# A minibinder against Clostridium thioredoxin

The binder covers a patch of Clostridium thioredoxin where strands meet a neighbouring helix and loop, mixing hydrophobic side chains with acidic ones. All structures here are computed, and every effect comes from a model's assessment of the interface, not from measurement.

Target sequence: MVKDIFDSNFKEEVLECDKPVVVEFFATWCPHCKALAPVLEKVSEETEGVKFVRMDIDQNLESVRRFNIESTPTLIIFENGEIVDANIGFLPRRQLVDFIQANI

Starting binder, 76 residues: QDEEEEFQRLMREALQVIEEEGHGEPAPPLREAIANPEGSVSIQLLVYLRPYLPKELMRAIFRYFPKYMERRRRRR

Modelled complex:
Amino acid sequence: MVKDIFDSNFKEEVLECDKPVVVEFFATWCPHCKALAPVLEKVSEETEGVKFVRMDIDQNLESVRRFNIESTPTLIIFENGEIVDANIGFLPRRQLVDFIQANI
Amino acid sequence: QDEEEEFQRLMREALQVIEEEGHGEPAPPLREAIANPEGSVSIQLLVYLRPYLPKELMRAIFRYFPKYMERRRRRR
Repeated sequence: MVKDIFDSNFKEEVLECDKPVVVEFFATWCPHCKALAPVLEKVSEETEGVKFVRMDIDQNLESVRRFNIESTPTLIIFENGEIVDANIGFLPRRQLVDFIQANI
Repeated sequence: QDEEEEFQRLMREALQVIEEEGHGEPAPPLREAIANPEGSVSIQLLVYLRPYLPKELMRAIFRYFPKYMERRRRRR
């Protein structure tokens, strides 16, 4: 399951999480984000030991500025409160799994 | 302060690696980002640089990026 989070709980949900966290920055109007949503949900159900969250760029301006998000979808993997890798744009399921597995 | 300077040092190290390896493609946007401190360092640029850099250097750059962005934001 991919949980919607916000600037107000980003620290608790991502930075203080003791598991790797995959964060998707998305927009409701973004076609590639719409295409990624079912892929990300499926992978989240199949991947143990990894937390999946997403943040709407139109509702979370602090995080957008903090990470200077310039396009959607953007995936960022956090571990122990630090960025370990990122991806720009749509990924099909196998590439998404590979991206995550390379960074956990 | 020190975090901002360390990020800039890491970015200059990245440019040196790219130029020594003869990679023409990523050097101009990286050179522009280094020269323009108000400029366009973004997660998109860092992802673009990733295939050209050693893993440890790229990890250090990612680690300091949010710290650099926070320091730059405060000066505005």

Replacements are always in the binder. Each variant is built on, and compared with, the working design, meaning the best so far.

## Across the target's strands

Is V41→A/F62→Q/R72→K predicted to undermine the starting design? Yes, severely, and the model cannot place the binder reliably. Binder F62 lies against target I83, D85 and A86, V41 hydrogen-bonds through its backbone to target N68, and R72 has no lasting contact. Trading an aromatic ring for a polar amide is a plausible cause, though not an isolated one.

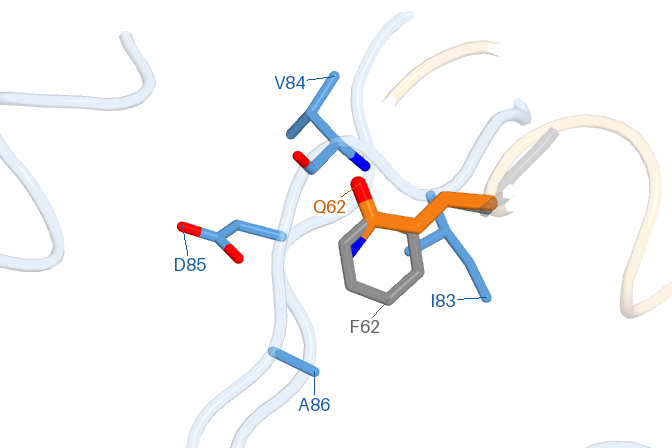
F62→Q beside target I83, V84, D85 and A86, with the old side chain gray, the new one orange and target residues blue, as in all close-ups. The close-ups each come from a single predicted structure, whose polar contacts are dashed; only those that persist from model to model count as bonds in the text.

What is the predicted verdict on R50→K/K55→H/R76→Q? Beneficial, and this becomes the working design. On helix 3, lysine keeps arginine's salt bridge to target D85 and adds a hydrogen bond to the backbone of A86, which may explain the gain. Position 55 still has no stable partner, and Q76 only grazes target R65.

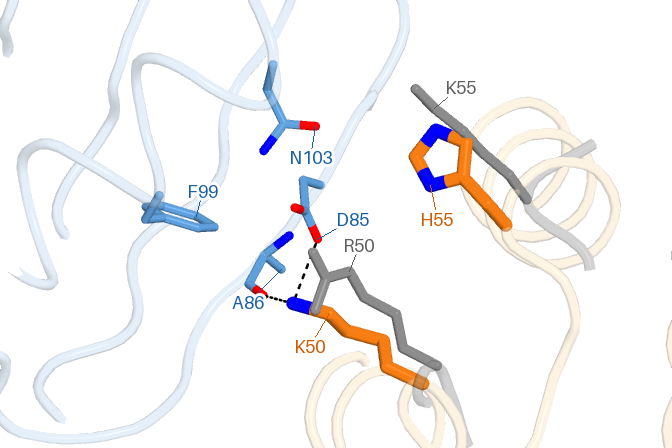
R50→K/K55→H with target D85, A86, F99 and N103.

Does I43→V/R59→E/P66→L give better predicted affinity? No, much poorer. The shorter valine leaves target I69, I76 and A86 for F67. Glutamate at 59 loses arginine's contact with target V84 and brings negative charge toward an acidic area. Leucine keeps proline's partners, target F67 and I83, so the first two replacements look likelier causes.

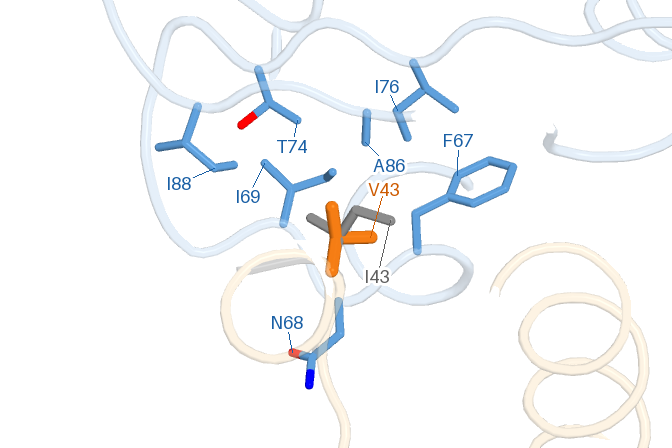
I43→V with target F67, I69, I76 and A86.

## Helix 4 beside target I83

Does P66→H hurt or help predicted binding? It hurts. Histidine rests on target F67 and I83 as proline does, but binder I43 loses target I69 and binder F65 loses target F67. Polar links appear from R59 to target N103 and from binder E70 to target R66, apparently without compensating.

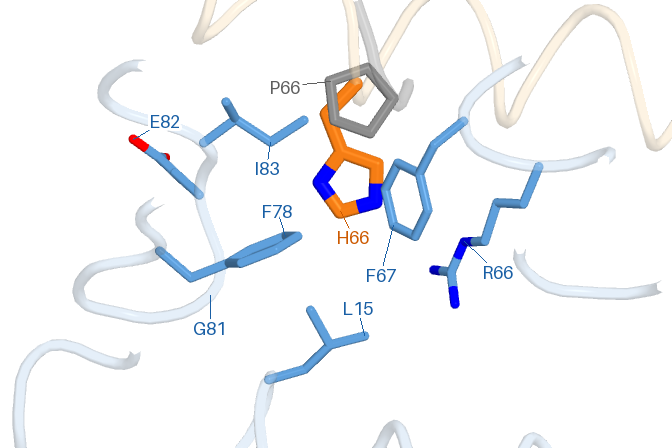
P66→H with target R66, F67, F78 and I83.

Should the Q8→E/K50→R/P66→A variant bind less or more avidly? Far less avidly, by prediction. Arginine keeps the salt bridge to target D85 but loses the bond to the A86 backbone. The small alanine reaches target I83 but not F67, and helix 3 loses packing against I69 and N87. Position 8 stays clear of the target.

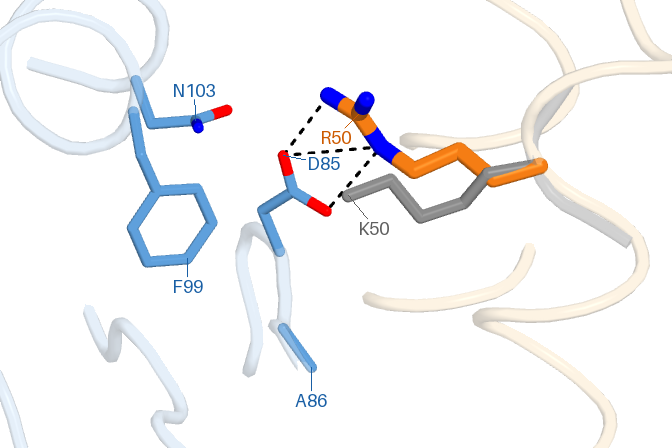
K50→R with target D85, A86, F99 and N103.

Does F62→W/K67→R/E70→D weaken the modelled interface? Yes. Tryptophan covers the same stretch as phenylalanine, target I83 to A86, while R67 retains a salt bridge to target E82 and D70 forms one with target R66. However, binder I43 and V47 lose contacts, perhaps because the larger ring displaces helix 3.

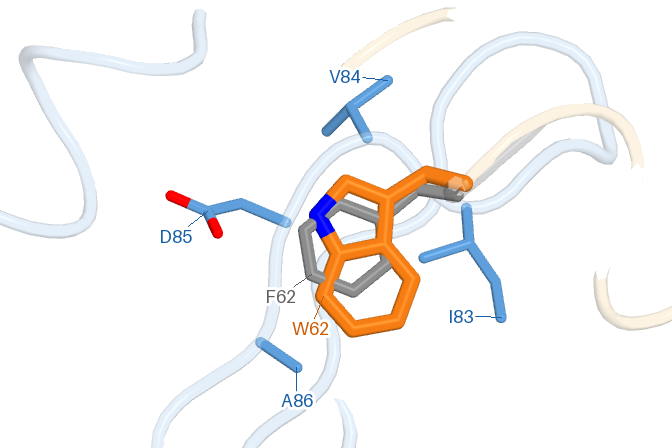
F62→W against target I83, V84, D85 and A86.

## Helix 3 near target I88

How does the model judge Q44→I? Detrimental. Glutamine only brushes target E70, S71 and I88, whereas isoleucine presses against all three. A branched hydrophobic group may crowd this partly polar edge, so extra contact need not be an advantage.

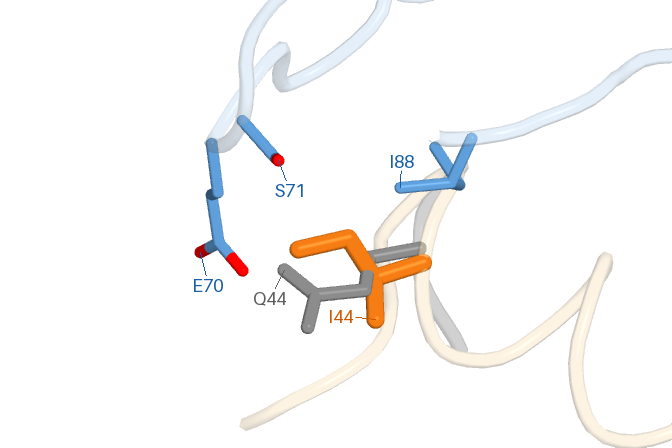
Q44→I with target E70, S71 and I88.

Does Q44→A raise predicted affinity? Yes, and it is carried forward. Alanine makes only light contact with target E70 and I88. No new bond explains the gain, but a small side chain that favors helices may let helix 3 settle more easily.

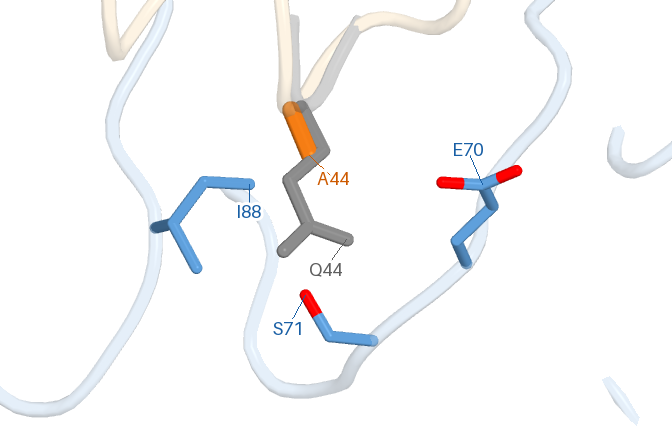
Q44→A with target E70, S71 and I88.

## The charged rim and helix 4

Is K50→H/R63→N/R73→F expected to hurt or help binding? It hurts badly. Histidine gives up both the salt bridge to target D85 and the bond to the A86 backbone, and asparagine scarcely reaches target E82, where arginine packs. Phenylalanine removes a positive charge near target R65 and lies against that residue, but any benefit seems outweighed.

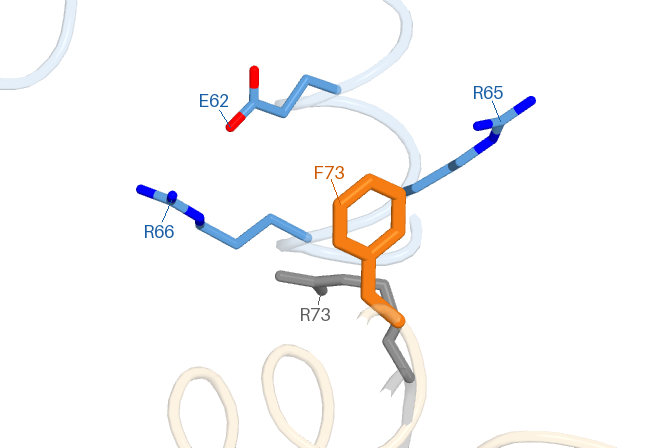
R73→F with target E62, R65 and R66.

With A44 in place, is the P66→H variant predicted to bind less or more avidly? Far less avidly. Histidine again touches target F67 and I83 without a hydrogen bond, and binder F65 again loses target F67. Other contacts are gained, including R59 to target N103, so the size of the drop is unexplained.

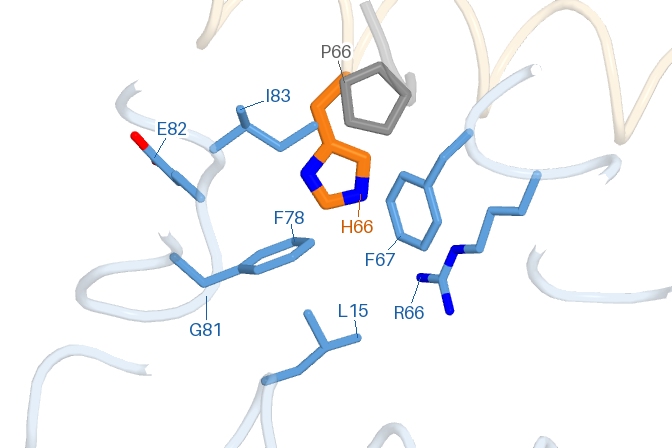
P66→H with target R66, F67, E82 and I83.

Does S40→R/P66→H/K67→R set predicted binding back? Yes. Histidine now lies against target F78, E82 and I83, and R67 turns lysine's faint contact with E82 into a salt bridge. Position 40 finds no partner, while binder S42 and F65 lose their packing on target E70 and F67, respectively.

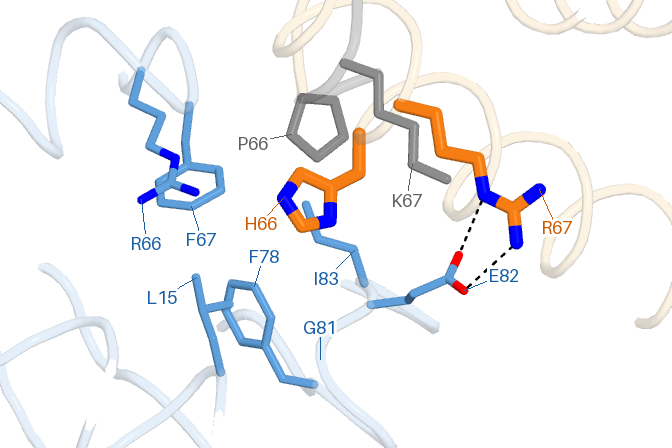
P66→H/K67→R with target F67, F78, E82 and I83.

What is the computed verdict on P29→R/P66→H/K67→R? About neutral, so the working design stands. Position 29 stays off the target, R67 pairs with target E82, and histidine hydrogen-bonds to the backbone of I83. Binder H55 gains target A102 and R59 gains E79, while binder V41 and S42 release N68. This looks like an even trade of loop contacts for helix 4 contacts.

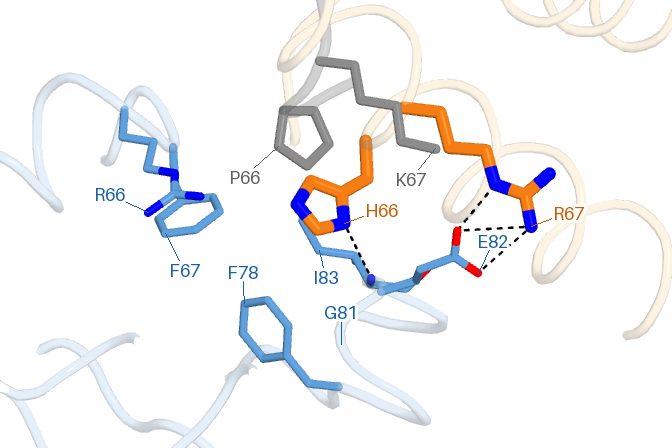
P66→H/K67→R with target F78, G81, E82 and I83.

## Helices 3 and 4 together

Does A44→G/K50→P/R63→F improve predicted affinity? No, it is far poorer, with no dependable placement of the binder. Glycine and proline both tend to destabilize helices, and proline cannot reproduce lysine's bonds to target D85 and A86. Phenylalanine also removes a positive charge beside target E82. Any of these could contribute.

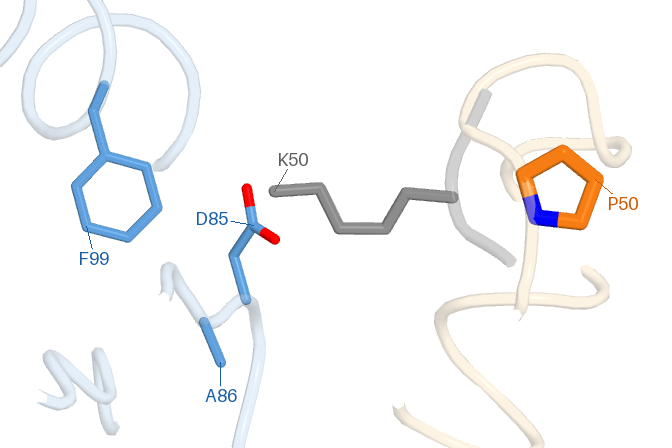
K50→P, overlaid on the working design's pose, with target D85, A86 and F99.

Does A44→V/V47→A/F65→L hurt or help in the model? It hurts greatly, and the binding position becomes uncertain. Position 44 gains a branched side chain near target I88, V47 is trimmed where it meets target A86, N87 and I88, and F65 loses the ring that meets target F67. Their separate effects are unknown.

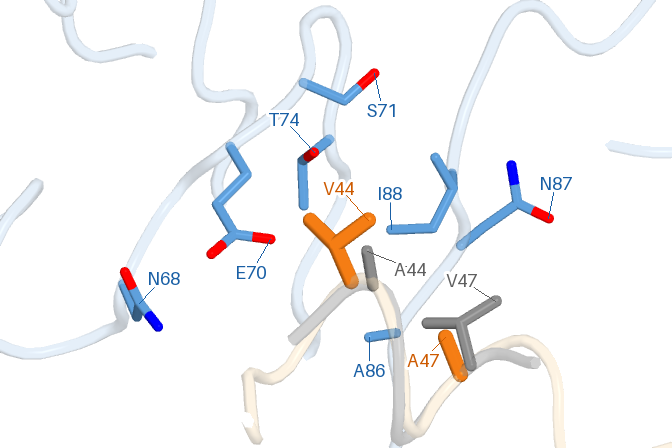
V47→A/A44→V with target E70, A86, N87 and I88.

Would the A44→E/A60→S/P66→H variant bind less or more avidly? Much less avidly, the model predicts. Glutamate packs against target I88 but sits near target E70, where like charges probably repel. Histidine keeps proline's partners, target F67 and I83, without a hydrogen bond, and position 60 makes no lasting contact.

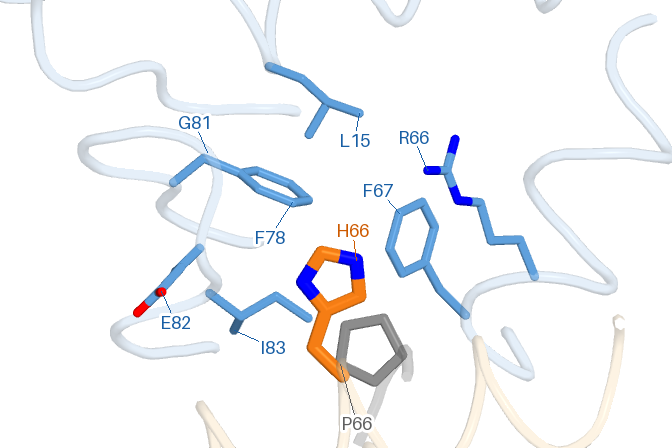
P66→H with target R66, F67, F78 and I83.

Does F7→L/V17→T/P66→H undermine the working design's predicted binding? No, it builds on it and becomes the new working design. Histidine leaves target F67, lies against F78, E82 and I83, and hydrogen-bonds to the I83 backbone. Binder H55 gains target A102 and R59 gains E79, as binder V41 and S42 let go of N68. Positions 7 and 17, on helix 1, have no steady contact with the target. Since histidine alone fares poorly, they may help indirectly by altering how the helices sit.

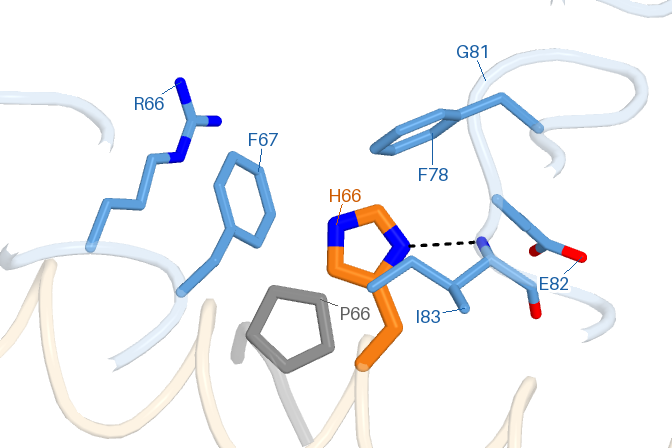
P66→H with target F78, G81, E82 and I83.

How does I43→F/R59→F/K67→H fare in prediction? It is strongly detrimental, leaving no trustworthy pose. A bulkier ring replaces the isoleucine against target I76. Phenylalanine at 59 cannot supply arginine's bonds to target E79 and N103, and histidine, mostly uncharged, is a poor substitute in the salt bridge to target E82.

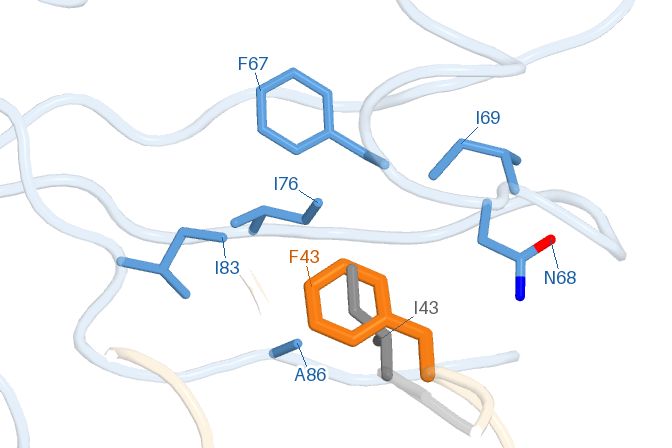
I43→F with target F67, I69, I76 and A86.

## What this target wants

The best design carries F7→L/V17→T/Q44→A/R50→K/K55→H/P66→H/R76→Q and is predicted to bind far better than the start, with a confidently modelled interface.

Final sequence: QDEEEELQRLMREALQTIEEEGHGEPAPPLREAIANPEGSVSIALLVYLKPYLPHELMRAIFRYFHKYMERRRRRQ

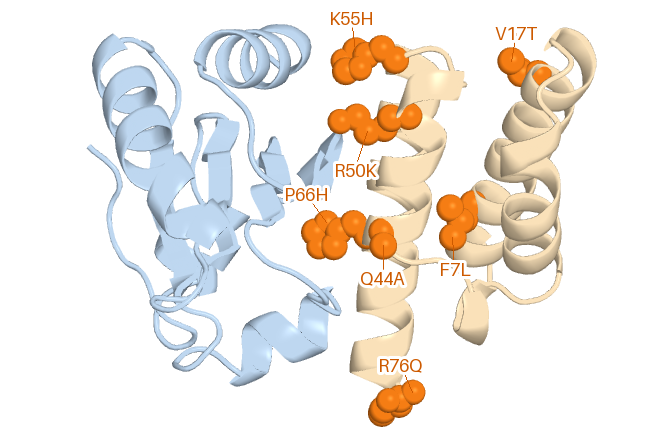
The final complex, with the target pale blue, the binder pale orange and side chains that differ from the start as orange spheres.

The predictions favor a hydrophobic centre: binder I43 on target I76, V47 on A86 to I88, and F62 across I83 to A86. Around it, they favor positive side chains facing the target's acids, with K50 at D85, R59 at E79, and R63 and K67 at E82. Binder H55 adds a backbone bond to target A102, and binder E70 pairs with target R66.

Alanine is the favored residue at binder position 44, where isoleucine alone does harm. Histidine at 66 depends on context: it matches or beats proline only in variants where it bonds to the target's I83 backbone and H55 and R59 reach A102 and E79.

The predictions argue against resizing the central hydrophobic residues, removing the positive charges, placing an acid near target E70, or putting glycine or proline into helix 3. These cautions come from combined replacements, so each is less certain than the result for alanine at 44.